# Designing a minibinder against a deazaflavin-dependent oxidoreductase

A tryptophan on a β-strand marks this site on a bacterial deazaflavin-dependent oxidoreductase of the nitroreductase family. The site also includes several leucines and an arginine-rich loop. All structures and binding outcomes here were computed, not measured.

Target: MAMAKLKRALEEVEITVTGRRSGRDRSLLVWFVQEDDRLFLLPLKGTDTEWYRNVLKTPTIRLAAGGAEATATATPTTDPARVSEVVEKFRTKHGADVARYYEKFDAAVEVPLA

Starting binder, 75 residues: SRERREFYIRAFKELREKLKERGLSDEKIDEIIDFLKSALEKGDREGFLEKLRELRDQNPGISALAAEILLDEPD

Folding the sequences together gives this model.
């Protein structure tokens, strides 16, 4: 089943990325926002986040939530305007906790779902 | 290794601080930390991720925070 639309009530998606040195799968749960066929992620420690750095080398990402699964190509960005747009989407969905959750906001990842 | 051990020491310290900021009691925080340490010691990564999914069902939002702090290991 395509991951084109996840339930809006879900807060977390399991992502799987490829380790940039080891080549091994690395899975973890992260917050997300989905709008139509696009999924947005924020790395906890911005550009210092390991899964973000892994995506920079191998942008293939596997996503799983609510019994659905998809593989897609992630589009990372450090453009401040693009990052700010994603942060606002996170504030809309997750509320005031966004400011406490993330160490810094210098990167974001967009995942077009097919 | 020393790098990996130091990572987990810092990661659990960071997680404890974040849980305090969310207003959890010391008893609840100790329970969560002990649960995750036990799961991590026993587990391959997939088993630990399964335990985090169980935590998610009872404590929404905490499991992703814990996962991103504890499972985002240096590669």

Mutated residues always belong to the binder, and their contact partners to the target. The incumbent is the best design so far.

## Trial 1

Asp57→Glu lengthened a helix 3 residue with no steady target contact. The mutation was expected to leave the complex essentially unchanged, and was not kept. Glutamate found no partner either, which probably explains the indifference.

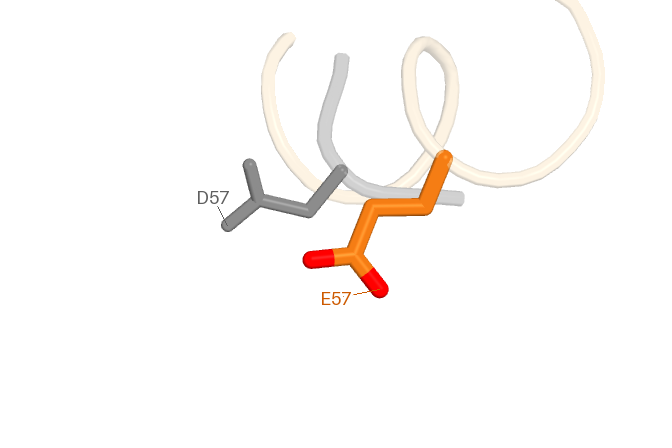
Asp57→Glu, old side chain gray and new orange; target residues, blue in close-ups, are too distant to appear. Each close-up shows one of several predicted models, with close polar atoms joined by dashes; the text follows the consensus of the predictions, so the two can differ.

## Trial 2

Glu14→Asp/Lys18→Tyr/Asp72→Ser/Asp75→Ile altered helix 1 and the tail. Glu14 had paired with Lys45, Lys18 had bonded to the Arg100 backbone, Asp72 to the Glu50 and Trp51 backbone, and Asp75 to the Arg20–Ser22 loop and Arg26. The model expected binding to fall sharply. No reliable pose emerged, so contacts could not apportion blame.

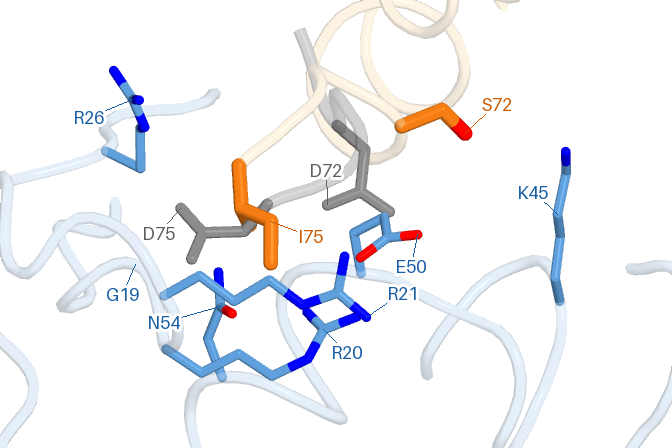
Asp75→Ile/Asp72→Ser, with target Arg20, Arg21, Arg26 and Glu50.

## Trial 3

Arg45→Gln replaced a helix 3 residue that grazed Ser27. Predicted binding was about the same, and the incumbent stayed. Glutamine lay against Ser27 and hydrogen-bonded to its backbone, perhaps gaining no more than it cost to displace water.

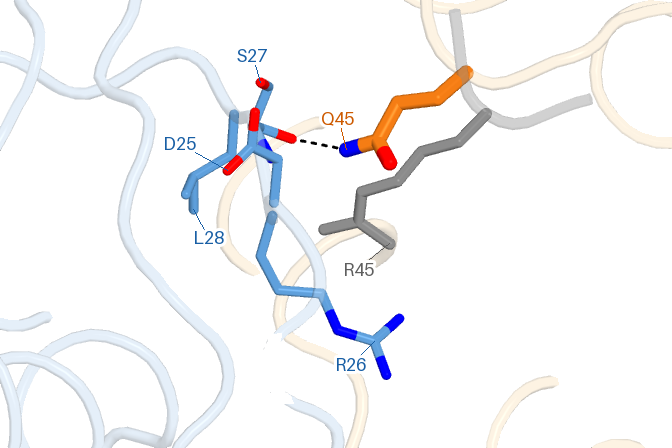
Arg45→Gln, with target Asp25 through Leu28.

## Trial 4

Gly61→Gln added a side chain just before helix 4, where glycine had brushed Glu11, Trp31 and Tyr101. Computationally, this binder compared unfavorably with the incumbent. Glutamine reached Trp31, but binder Ser63 lost its hydrogen bond to Glu12, and binder Ala64 its packing against Val30. The added bulk may have unseated the start of the helix.

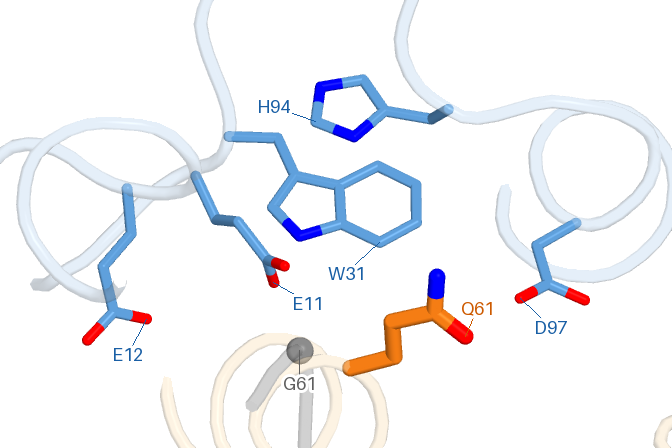
Gly61→Gln, with target Glu11, Glu12 and Trp31.

## Trial 5

In Lys18→Arg/Arg22→Asp/Glu68→Pro/Leu71→Ala, the best-connected residue was Glu68, hydrogen-bonded to Trp51 and the Leu44 backbone. Lys18 had bonded to Arg100, Leu71 had rested on Leu28, and Arg22 had skimmed Asp97 and Tyr101. The predicted hold on the target loosened. Asp22 paired with Arg100 and Arg18 met Tyr101, but Pro68 kept only packing against Leu44, and Ala71 scarcely reached Leu28. Lost hydrogen bonds and a proline inside helix 4 are plausible causes.

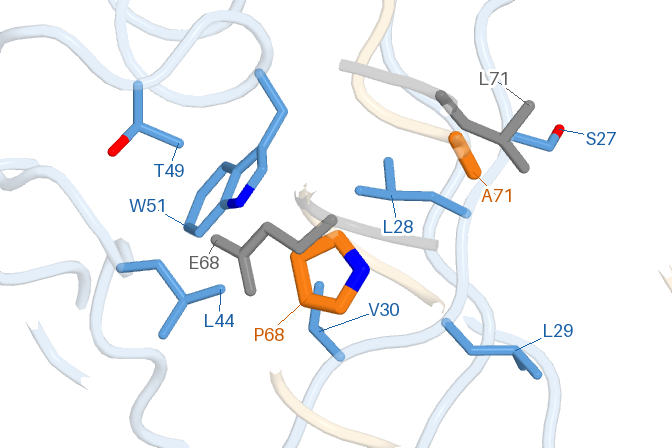
Glu68→Pro/Leu71→Ala, with target Leu28, Leu44 and Trp51.

## Trial 6

Ala67→Ser added a hydroxyl where helix 4 lay against Leu29. Against the incumbent, this was predicted to make a better binder, and it was carried forward. Serine retained the packing and hydrogen-bonded to the Leu29 backbone. It probably helped by satisfying a polar group on the strand with little extra bulk.

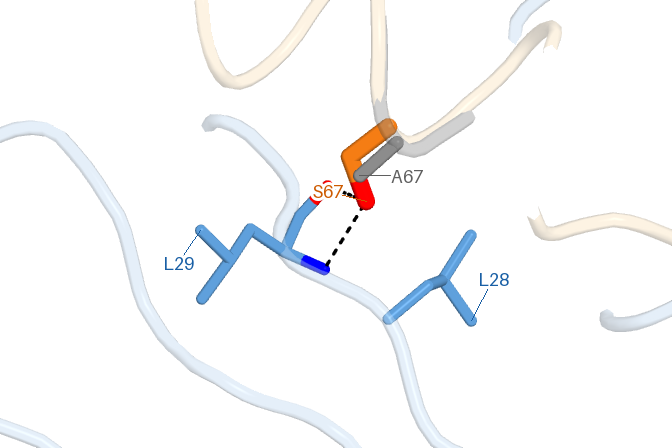
Ala67→Ser, with target Leu28 and Leu29.

## Trial 7

Leu52→Lys/Asp57→Asn/Glu73→Asp/Asp75→Arg changed both tail residues that paired with Arg26. Leu52 had grazed Leu29, and Asp57 had no partner. The set was expected to weaken the complex greatly. Lys52 gained a salt bridge to Glu12, but both bridges to Arg26 vanished, and Arg75 held the loop only at Ser22. Placing a positive charge beside target Arg26 was probably costly.

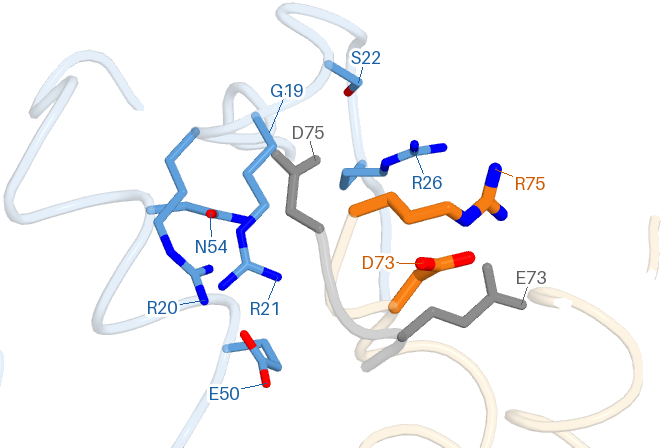
Asp75→Arg/Glu73→Asp, with target Gly19 through Ser22, Arg26 and Glu50.

## Trial 8

Glu14→Tyr removed a charge that paired with Lys45 but sat near the similarly charged Glu103. The model expected binding to hold, so the incumbent remained. Tyrosine leaned on Lys45 and hydrogen-bonded to Glu103, apparently an even trade for the salt bridge.

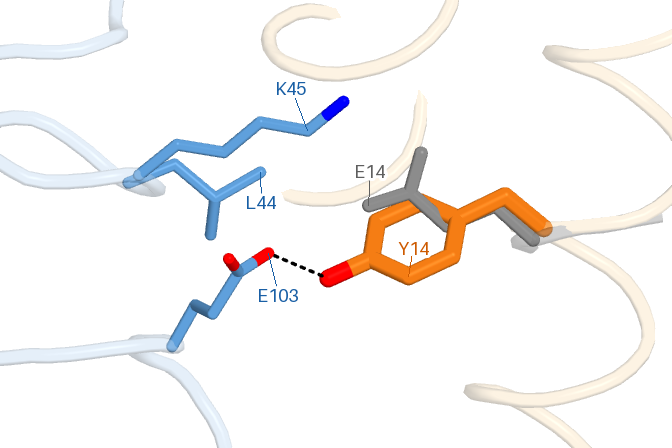
Glu14→Tyr, with target Leu44, Lys45 and Glu103.

## Trial 9

Before Glu14→Arg/Glu21→Ser/Arg45→Ala/Ser67→Val, Glu14 paired with Lys45, Glu21 brushed Arg100, and Arg45 and Ser67 bonded to the backbones of Ser27 and Leu29, respectively. Predicted binding afterward was far weaker, with no trustworthy pose. Neither alanine nor valine can make those side-chain hydrogen bonds, and Arg14 might repel target Lys45, but these explanations remain guesses.

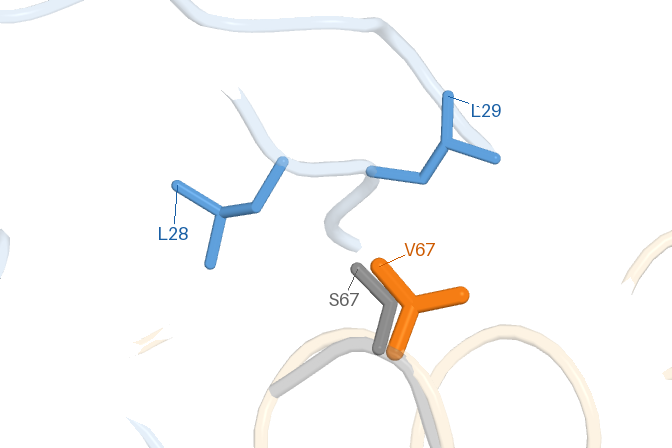
Ser67→Val, with target Leu28 and Leu29.

## Trial 10

Lys42→Ser/Asp57→Glu/Ala64→Pro/Leu65→Ser combined two positions outside the interface with two on helix 4. Ala64 had nestled among Glu12, Val30 and Trp31, and Leu65 against Tyr101. In the calculation, this variant bound less well than the incumbent. Pro64 retained only Trp31, Ser65 hardly met Tyr101, and both positions lost their backbone hydrogen bonds, which likely accounts for the decline.

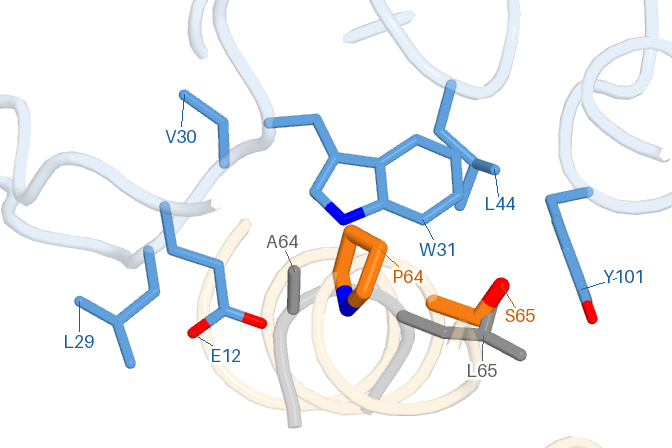
Ala64→Pro/Leu65→Ser, with target Glu12, Val30, Trp31 and Tyr101.

## Trial 11

Asp57→Gln/Ala64→Gln/Asp72→His/Asp75→Tyr enlarged the alanine beside Trp31 and replaced three aspartates: one idle, one holding Glu50 and Trp51, and one gripping the arginine-rich loop. The modelled hold loosened markedly. The binder shifted, with Gln64 reaching Leu44 and Tyr102, while His72 only bonded to Glu50 and Tyr75 only rested on Arg21. The new contacts apparently could not offset the tail's lost hydrogen bonds.

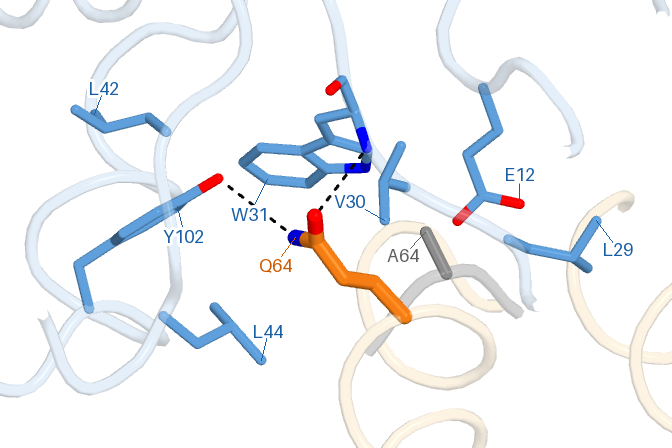
Ala64→Gln, with target Val30, Trp31, Leu44 and Tyr102.

## Trial 12

Glu14→Lys/Asp57→Asn/Glu68→Leu/Asp72→Ala removed four carboxylates. Asp57 was unengaged, but Glu14 had paired with Lys45, Glu68 had bonded to Leu44 and Trp51, and Asp72 to Glu50 and Trp51. The result was predicted to be a much poorer binder than the incumbent. It could not be placed confidently, possibly because several polar anchors went at once.

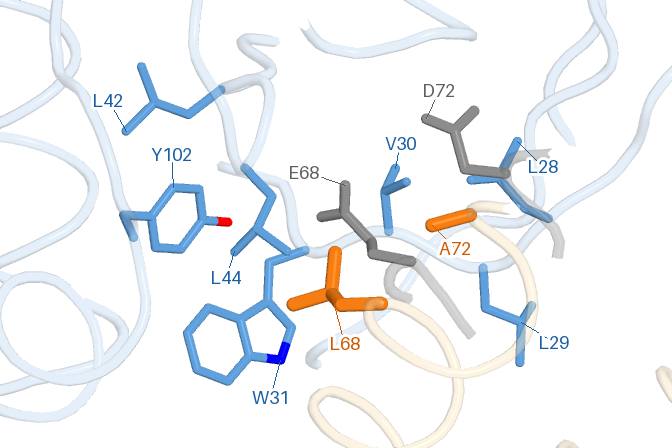
Glu68→Leu/Asp72→Ala, with target Leu28, Val30 and Leu44.

## Trial 13

Arg22→Lys/Asn59→Tyr/Ile62→Val/Leu65→Pro changed an arginine paired with Asp97, two residues without steady contacts, and the leucine on Tyr101. The set was expected to strengthen the complex, and became the incumbent. Pro65 lay against both Trp31 and Tyr101, and the Val62 backbone bonded to Glu12, while Lys22 and Tyr59 had no lasting partners. Binder Arg10 now paired with Glu103, and binder Lys18 with Asp97. Proline suits aromatic faces and the first turn of a helix, so it may have contributed, though it was never tested alone.

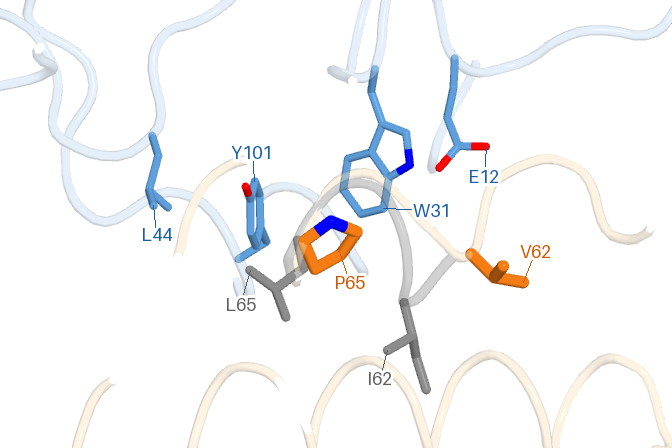
Leu65→Pro/Ile62→Val, with target Glu12, Trp31, Leu44 and Tyr101.

## Trial 14

In Phe7→Tyr/Ile9→Glu/Phe48→Val, only Phe7, on helix 1, had reached the target, lightly touching Lys45. The model expected binding to rise, and all three mutations were kept. Tyr7 settled against Lys45 and Glu103 and hydrogen-bonded to the latter. With Glu9 and Val48 still outside the interface, the hydroxyl is the likeliest explanation, although indirect effects cannot be excluded.

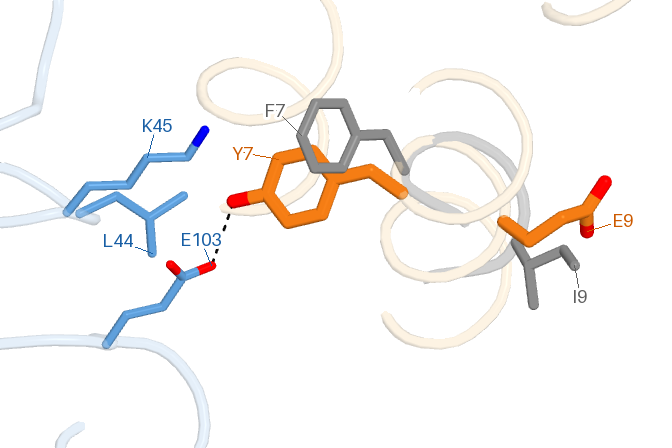
Phe7→Tyr/Ile9→Glu, with target Leu44, Lys45 and Glu103.

## Trial 15

Tyr7→Arg/Glu14→Met/Leu52→Phe replaced that tyrosine, a glutamate now paired with Arg100, and a leucine skimming Leu29. Computed binding was about the same, and the incumbent stood. Arg7 sat near the positive Lys45, Met14 lay on Tyr101, and Phe52 still only skimmed Leu29. The methionine packing and a new bond from binder Glu17 to Tyr101 may have balanced the losses.

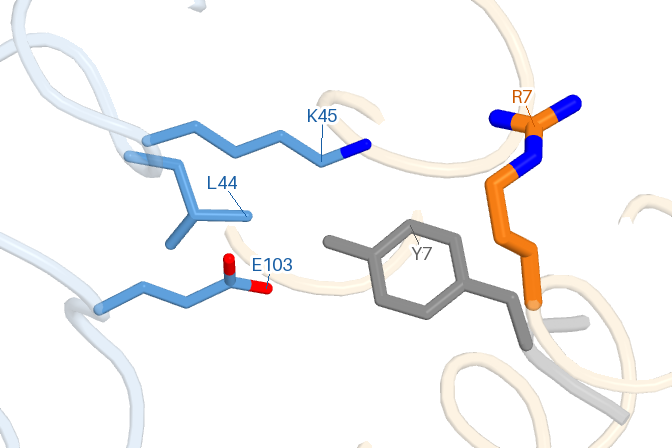
Tyr7→Arg, with target Leu44, Lys45 and Glu103.

## Trial 16

Glu14→Trp/Pro65→Trp/Leu71→Tyr/Asp72→Met put larger side chains at four contacts: Glu14 with Arg100, Pro65 with Trp31 and Tyr101, Leu71 with Leu28, and Asp72 with Leu28, Glu50 and Trp51. Computationally, it bound far less favorably than the incumbent. Trp14 reached Trp31 and Asp97, but Trp65 kept only Tyr101, Tyr71 made only glancing contact, and Met72 moved to Lys45. Added bulk seemingly could not replace close fit and the aspartate's hydrogen bonds.

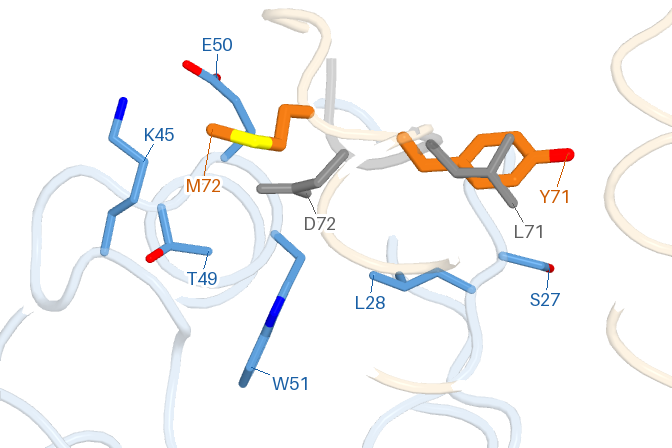
Asp72→Met/Leu71→Tyr, with target Leu28, Lys45, Glu50 and Trp51.

## The best design

Trial 14 gave the overall best, carrying Phe7→Tyr/Ile9→Glu/Arg22→Lys/Phe48→Val/Asn59→Tyr/Ile62→Val/Leu65→Pro/Ala67→Ser. It was predicted to bind far better than the start, with a confidently modelled interface.

Final binder: SRERREYYERAFKELREKLKEKGLSDEKIDEIIDFLKSALEKGDREGVLEKLRELRDQYPGVSAPASEILLDEPD

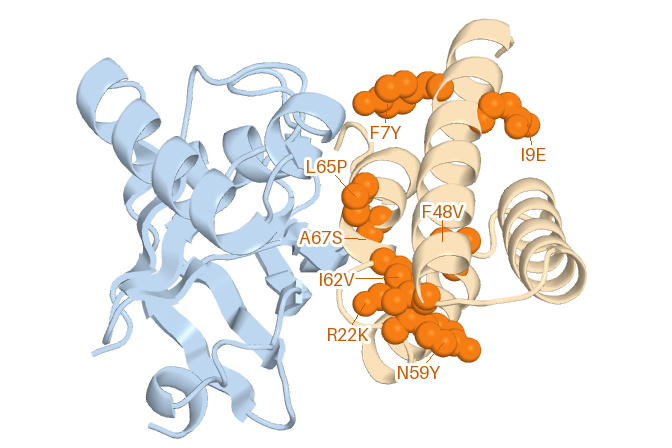
The final complex, target pale blue and binder pale orange, with side chains changed from the start as orange spheres.

## What this target wants

The predictions favor compact residues where binder helix 4 and its preceding loop meet the target: Gly61, Ala64 against Val30 and Trp31, Pro65 against Trp31 and Tyr101, and Ser67 bonded to the Leu29 backbone. Of these positions, only 61 and 67 were tested singly. Farther along, binder Leu71 supplies hydrophobic contact with Leu28.

They also favor three binder carboxylates that engage target backbone: Glu68 at Leu44, Asp72 at Glu50 and Trp51, and Asp75 in the Arg20–Ser22 loop beside Arg26. Every variant lacking one fared worse, though always with other mutations present. Helix 1 appears more tolerant: Tyr7 suits target Lys45 and Glu103, but positions 7 and 14 both changed in variants with no predicted loss.

The predictions argue against bulk at binder position 61, proline at 64 or 68, positive charge at 75, and trading the acidic anchors for hydrophobic side chains.